The target was a transcriptional regulator.

Target sequence: MSNDLFRWRKQASADEWKRLASMAGTTVGYLNQIAYGFRRPSARKAEIIEVATRNFGAYQPVTKENLVFTIPRGKTA

Starting nanobody (VHH), numbered sequentially along its chain: QLQLVESGGGLVQAGGSLRLSCTASGRLSDAGWFRQGPGKEREFVASIWGSVGFTYYADSVKGRFTISRDNAKNTLYLQMNSLKSEDTAVYYCAKSRRRLNIIEAALLSSYDVWGKGTRVTVSS

Modelled complex:
């Protein structure tokens, strides 16, 4: 089941990704961890990301529910 | 020590325009304009944040006011057009010492440094 932020990342240019991180007051690295399933954001951080995508003016916004309730990928040894 | 000094306030007839300036003694970065009308609480007007310069406006001023920033001069501007009597207020420049996100950019509690304000009076 794909993460909404992964979908958003795949549509966006590198510059748009950096702009989204800036709008959300965070880093590209943090967004990458969420998008690629290595981290689940807190409810507050998920809300900020949702609001940023709703105000970006491109691509379907992510929902905070999807970001909070998508199970992070495990790492294999 | 960072200081913010507003200027450009004054008396103007309804329908008129004013441009407010706010000069910072240091790096301006994430900043905004707030106002306090007679007998009212201080309220959000507009903010500009992020290195790109994202903007956000209160609904009551959208389409009439424009915020901008000149980083080389450490100066924040508010162009106010189509002024109405309800725009009468003391206008305050404010800055955050930390990076803001899109939610924080509109919240009075997010701003740490404040100017003394400049008075705008819009007459009928």
């Amino acid at each position: 089941m794909s993460n909404d932020l992964f979908r958003w990342r795949k549509q966006a240019s590198a510059d748009e990704w950096k702009r989204l991180a800036s709008m959300a007051g965070t880093t590209v690295g943090y967004l990458n961890q969420i998008a690629y399933g290595f981290r689940r954001p807190s409810a507050r951080k998920a809300e900020i990301i949702e609001v940023a995508t709703r105000n970006f003016g491109a691509y379907q916004p992510v929902t905070k529910e999807n970001l909070v309730f998508t199970i992070p990928r495990g790492k294999t040894a | 020590q960072l200081q913010l000094v507003e200027s450009g306030g004054g008396l103007v007839q309804a329908g008129g325009s004013l441009r407010l300036s706010c000069t910072a003694s240091g790096r301006l970065s994430d900043a905004g304009w707030f106002r306090q009308g007679p007998g009212k609480e201080r309220e959000f007007v507009a903010s500009i944040w992020g290195s790109v310069g994202f903007t956000y406006y209160a609904d009551s001023v959208k389409g009439r006011f424009t915020i901008s920033r000149d980083n080389a001069k450490n100066t924040l501007y508010l162009q106010m057009n189509s002024l109405k009597s309800e725009d009468t207020a003391v206008y305050y420049c404010a800055k955050s010492r930390r990076r803001l996100n899109i939610i924080e950019a509109a919240l009075l509690s997010s701003y740490d440094v404040w100017g003394k304000g400049t008075r705008v009076t819009v007459s009928s």

All structures and binding effects were computed with a model rather than measured.

Against the starting nanobody, which was the initial reference, the mutant with W to V at position 49 lost on predicted affinity. Binder W49 had only grazed S22 and M23 on a target helix, yet with valine the model found no reliable binding pose. A small, branched side chain may have been unable to fill the space the ring had occupied at the edge of the interface.

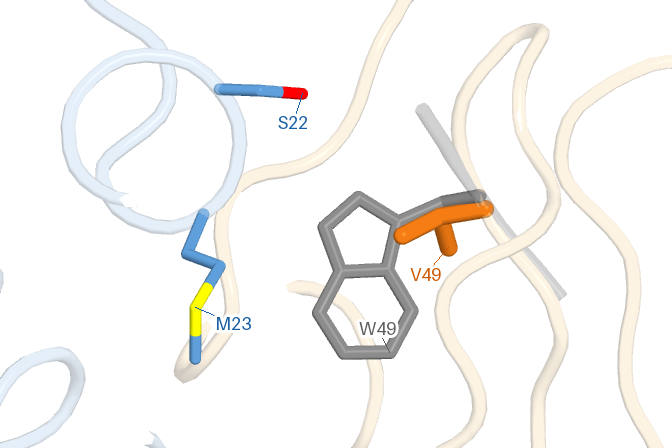
W to V at position 49, with the old side chain in gray, the new one in orange and target S22 and M23 in blue. The close-ups each come from a single predicted structure, whose polar contacts are dashed; only those that persist from model to model count as bonds in the text.

Substituting N to A at position 101 of the binder was expected to make binding weaker. N101, in the CDR3 loop, had rested against target A24 and I48, and the alanine mutant could not be placed with confidence. Removing the amide probably left this spot underfilled.

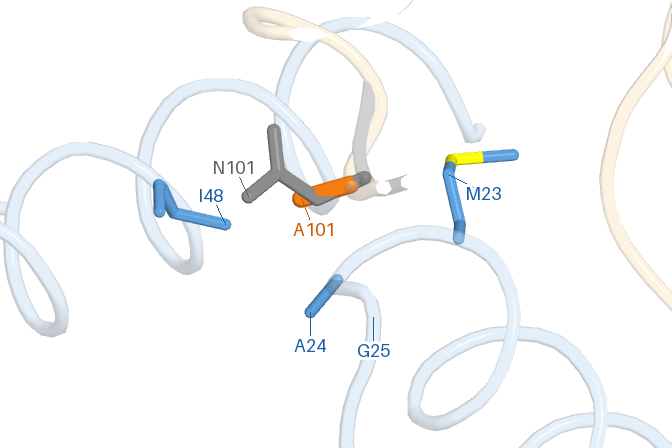
N to A at position 101, near target M23, A24, G25 and I48.

Following N to W at position 101, the target was predicted to be bound far worse than by the reference. No convincing complex emerged. The space beside target A24 and I48, which had accommodated asparagine, seemed poorly suited to a bulky indole ring.

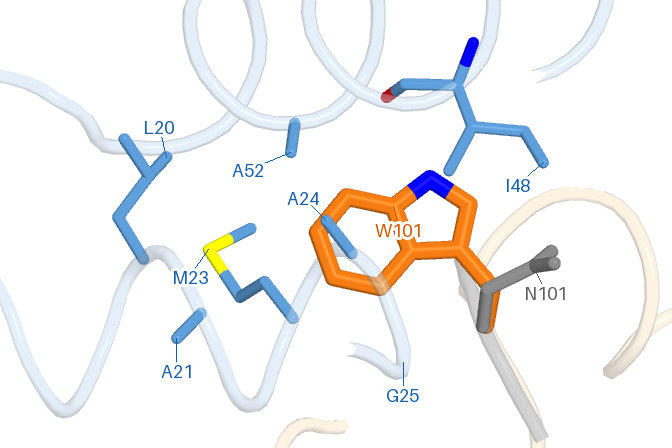
N to W at position 101, laid onto the reference pose, with nearby target residues including M23, A24, G25 and I48.

For V to Q at position 52, the prediction was about the same affinity, and the reference was kept. Binder V52 had lightly brushed target R19, and glutamine did likewise. So marginal a contact apparently tolerated either a hydrophobic or a polar side chain.

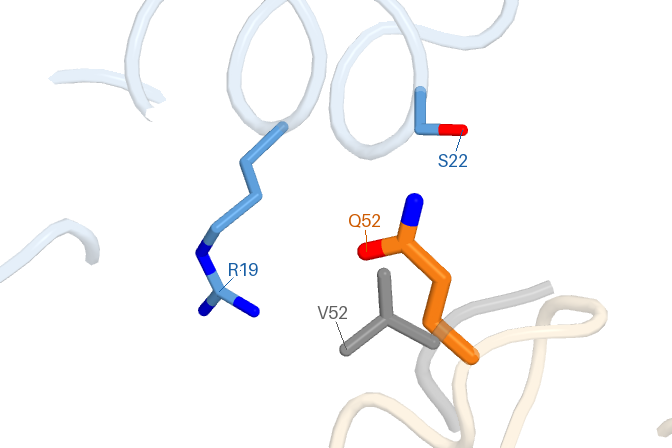
V to Q at position 52, beside target R19 and S22.

The mutant combining W to N at position 49 with I to L at position 102 lost to the reference on computed affinity. Binder I102 had formed a backbone-to-backbone hydrogen bond with target M23 and nestled among target M23, V51, A52 and N55, while W49 had sat at the margin. The mutant had no dependable pose. Leucine's different branching, the loss of the aromatic ring, or both could have been responsible.

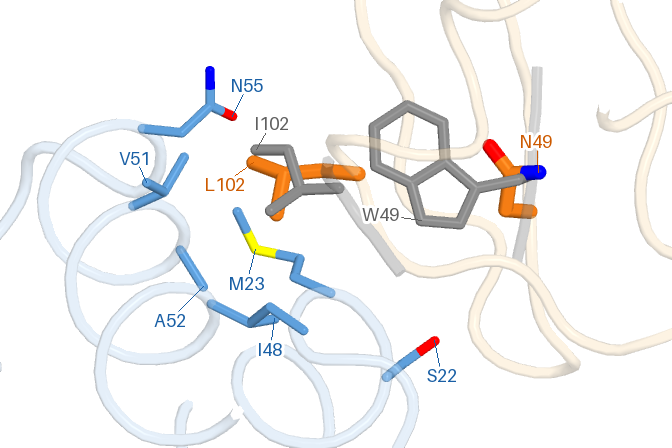
W to N at position 49 and I to L at position 102, with target S22, M23, I48, V51, A52 and N55.

Introducing N to V at position 101 was expected to weaken binding greatly. The model no longer settled on an arrangement to replace the one with asparagine against target A24 and I48. Valine is close to asparagine in size but nonpolar and branched next to the backbone, which suggested that shape or polarity mattered here as well as volume.

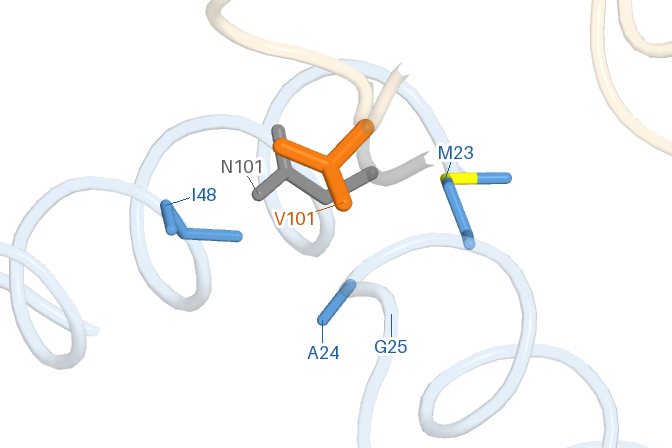
N to V at position 101, near target M23, A24, G25 and I48.

After I to H at position 103, the modelled binding was far poorer than that of the reference. Binder I103 had lain along a target helix, against E47, I48 and V51, whereas the histidine mutant's placement was uncertain. A flat, polar ring was probably a poor match for the aliphatic surface of target I48 and V51.

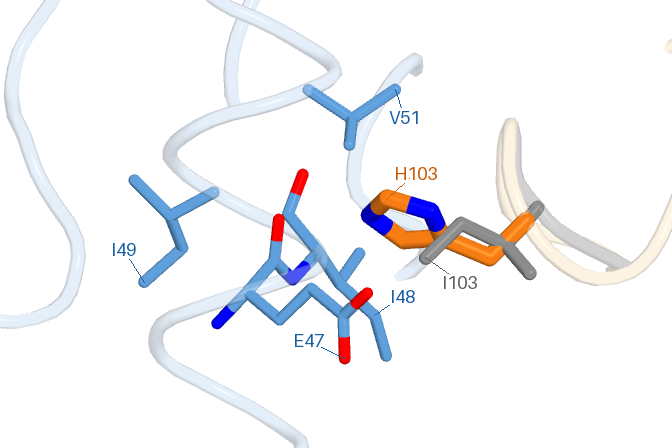
I to H at position 103, laid onto the reference pose, with target E47, I48, I49 and V51.

For W to F at position 49, the prediction was tighter binding, and this mutant became the reference. Where tryptophan had only skimmed target S22 and M23, phenylalanine packed against M23. Nearby, binder S51 and V52 gained hydrogen bonds to target S22, including bonds through the backbone, while binder F54 lost its contact with that serine. The smaller ring may have let this stretch settle against the helix while still offering the aromatic surface that methionine tends to favor.

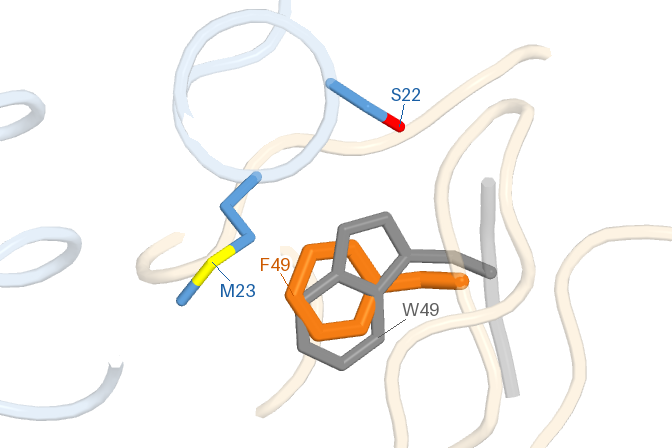
W to F at position 49, beside target S22 and M23.

Against the new reference, the mutant with N to D at position 101 and I to Y at position 103 lost heavily on predicted affinity. The original residues had together covered target A24, E47, I48 and V51, and their replacements gave no trustworthy pose. Aspartate brought a charge to a largely nonpolar spot and tyrosine brought a large ring to the helix face, but their effects could not be separated.

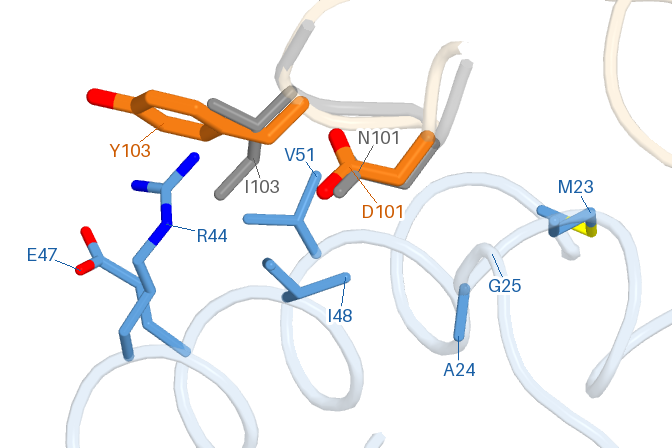
N to D at position 101 and I to Y at position 103, with target residues including A24, R44, E47, I48 and V51.

Adding Y to S at position 56 to the binder was expected to loosen binding. Binder Y56 had leaned on target N55, which the short serine hardly reached. The hydrogen bonds from binder S51 and V52 to target S22 also disappeared, although binder F54 regained contact there. The tyrosine ring seemed both to supply contact surface and to help position the neighboring loop.

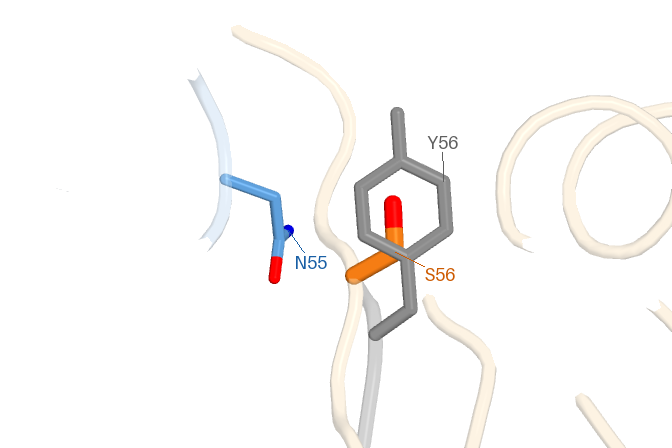
Y to S at position 56, beside target N55.

Following G to R at position 50, the target was predicted to be held less well than by the reference. Binder G50 had been just within reach of target S22, and arginine found no lasting partner. Binder F49 also came away from target M23, and binder S51 and V52 lost their backbone hydrogen bonds to target S22. Glycine's small size or backbone freedom had probably allowed those neighbors to approach the helix.

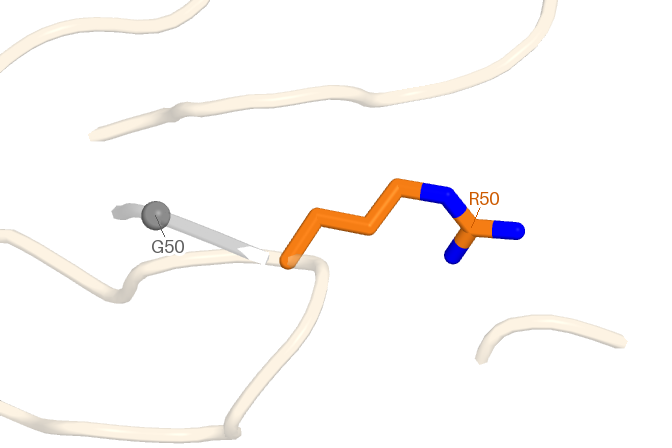
G to R at position 50, with the old binder laid onto the new pose and no target residue close enough to be drawn.

For I to F at position 103, the computed result was much weaker binding. Isoleucine's fit against target E47, I48 and V51 gave way to a poorly defined complex. Since phenylalanine is also hydrophobic, this surface appeared to need a compact, branched shape in addition to nonpolar character.

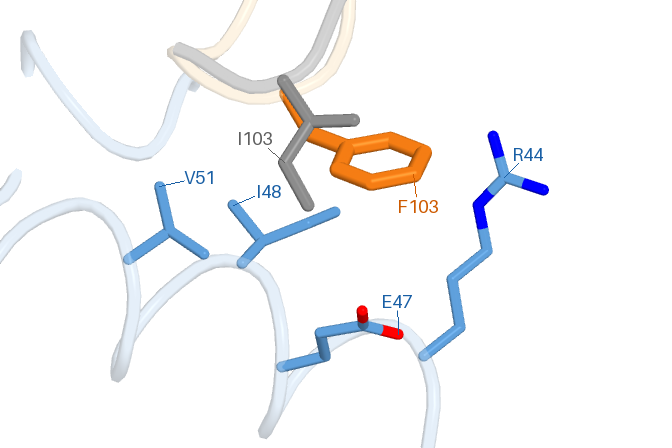
I to F at position 103, with target R44, E47, I48 and V51.

The mutant with F to Y at position 54 beat the reference on predicted affinity and replaced it, carrying F49 forward. The ring remained against target R19 and M23, and the residue gained a hydrogen bond to the backbone of target N55. The added hydroxyl plausibly helped by supplying a polar link without sacrificing the aromatic packing.

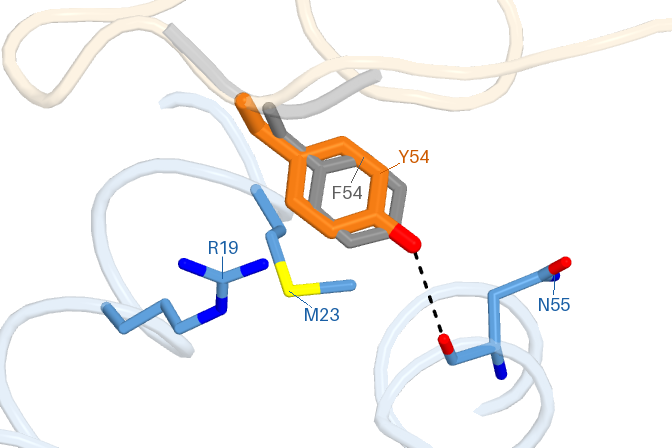
F to Y at position 54, with target R19, M23 and N55.

Adding I to L at position 102 together with I to D at position 103 was expected to make binding far weaker. These isoleucines had spanned the target surface from M23 across to I48, V51 and A52, and without them the binder could not be reliably positioned. Aspartate would have put a negative charge on a hydrophobic patch next to target E47, a likely penalty, though the leucine may also have contributed.

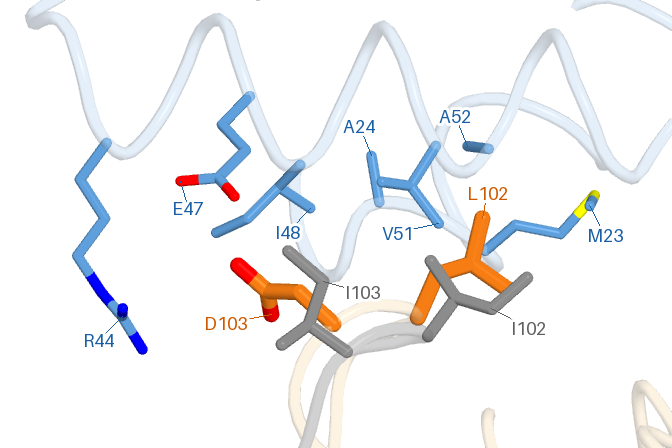
I to L at position 102 and I to D at position 103, laid onto the reference pose, with target residues including M23, E47, I48, V51 and A52.

After Y to F at position 54 and A to S at position 105, the target was predicted to be bound better than by the reference, and both substitutions were kept. Binder F54 gave up the hydrogen bond to target N55 and lay against target R19, S22 and M23. Binder T55 gained a backbone hydrogen bond to target N55, and binder Y56 reached target V51. Meanwhile, binder S51 and V52 lost their backbone hydrogen bonds to target S22, and V52 no longer packed there.

Because position 54 had reverted, this mutant differed from the earlier F49 reference only by S105, which pointed to the serine as the source of the gain over that design. Neither alanine nor serine at position 105 touched the target consistently, so the effect was presumably indirect, and the contacts did not reveal how it arose.

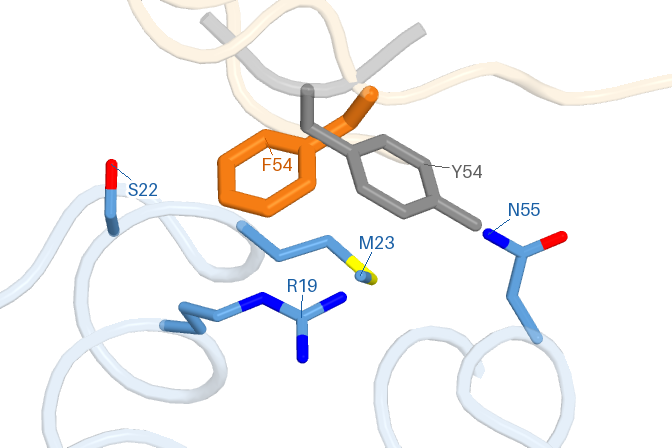
Y to F at position 54, with target R19, S22, M23 and N55.

For I to R at position 103, the prediction was a large loss of affinity. Arginine might in principle have paired with target E47, but no credible pose was found. Its long, charged side chain probably could not reproduce isoleucine's close fit on target I48 and V51.

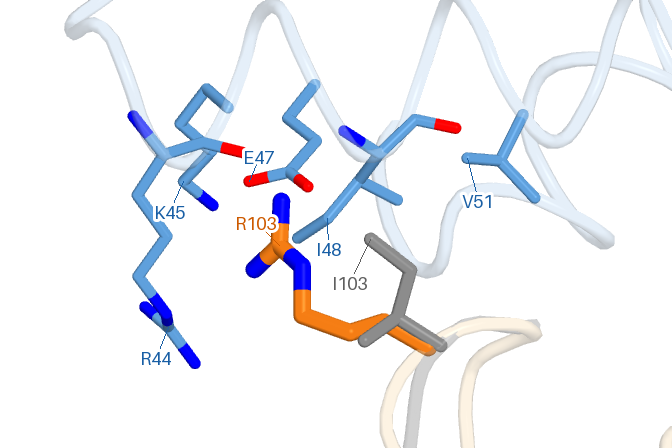
I to R at position 103, laid onto the reference pose, with target R44, K45, E47, I48 and V51.

The mutant with N to Y at position 101 fell far behind the reference on modelled affinity. Asparagine had still been tucked against target A24 and I48, and tyrosine left the binding mode unresolved. As with tryptophan, the ring was likely too large for the site.

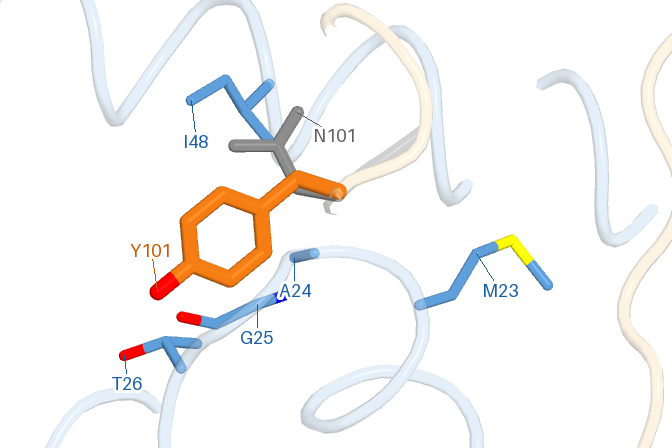
N to Y at position 101, laid onto the reference pose, with target M23, A24, G25, T26 and I48.

The best design overall carried W to F at position 49 and A to S at position 105. It had a confidently modelled interface and was predicted to bind far better than the starting nanobody.

Final sequence: QLQLVESGGGLVQAGGSLRLSCTASGRLSDAGWFRQGPGKEREFVASIFGSVGFTYYADSVKGRFTISRDNAKNTLYLQMNSLKSEDTAVYYCAKSRRRLNIIESALLSSYDVWGKGTRVTVSS

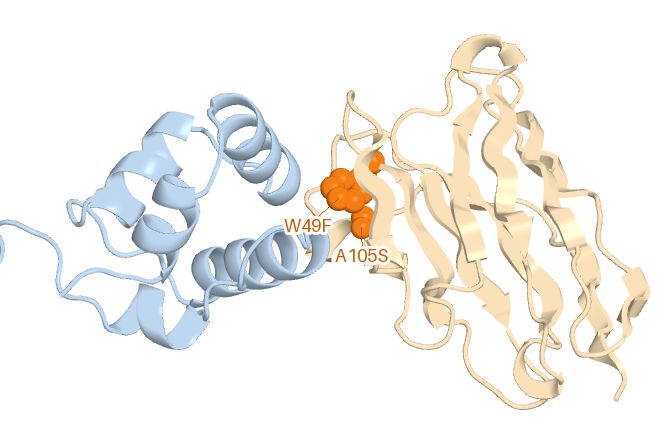
The whole final complex, with the target in pale blue, the binder in pale orange and the side chains that differ from the start as orange spheres.

Taken together, the predictions favored a binder that covered the hydrophobic surface of target M23, A24, I48, V51 and A52 with compact, closely fitting CDR3 side chains. At binder position 101 they preferred asparagine to smaller, branched or aromatic alternatives. At position 103 they strongly preferred isoleucine to histidine, phenylalanine or arginine. Between these, binder I102 bridged the target helices and hydrogen bonded to the backbone of target M23, although leucine was tried there only alongside other substitutions. Binder E104 formed a salt bridge with target R44 and was never varied.

Beside this core, the predictions favored aromatic residues: binder F49 against target M23, binder F54 against target R19, S22 and M23, and binder Y56 against target V51 and N55, supported by the backbone hydrogen bond from binder T55. Serine was favored at position 105 despite making no steady contact. Tyrosine at position 54 helped alongside A105 but was not tested with S105, and position 52 tolerated glutamine. The changes to avoid, by these predictions, were small side chains at binder positions 49 and 56, arginine in place of G50, and above all valine or large rings at position 101 and rings or charges at position 103.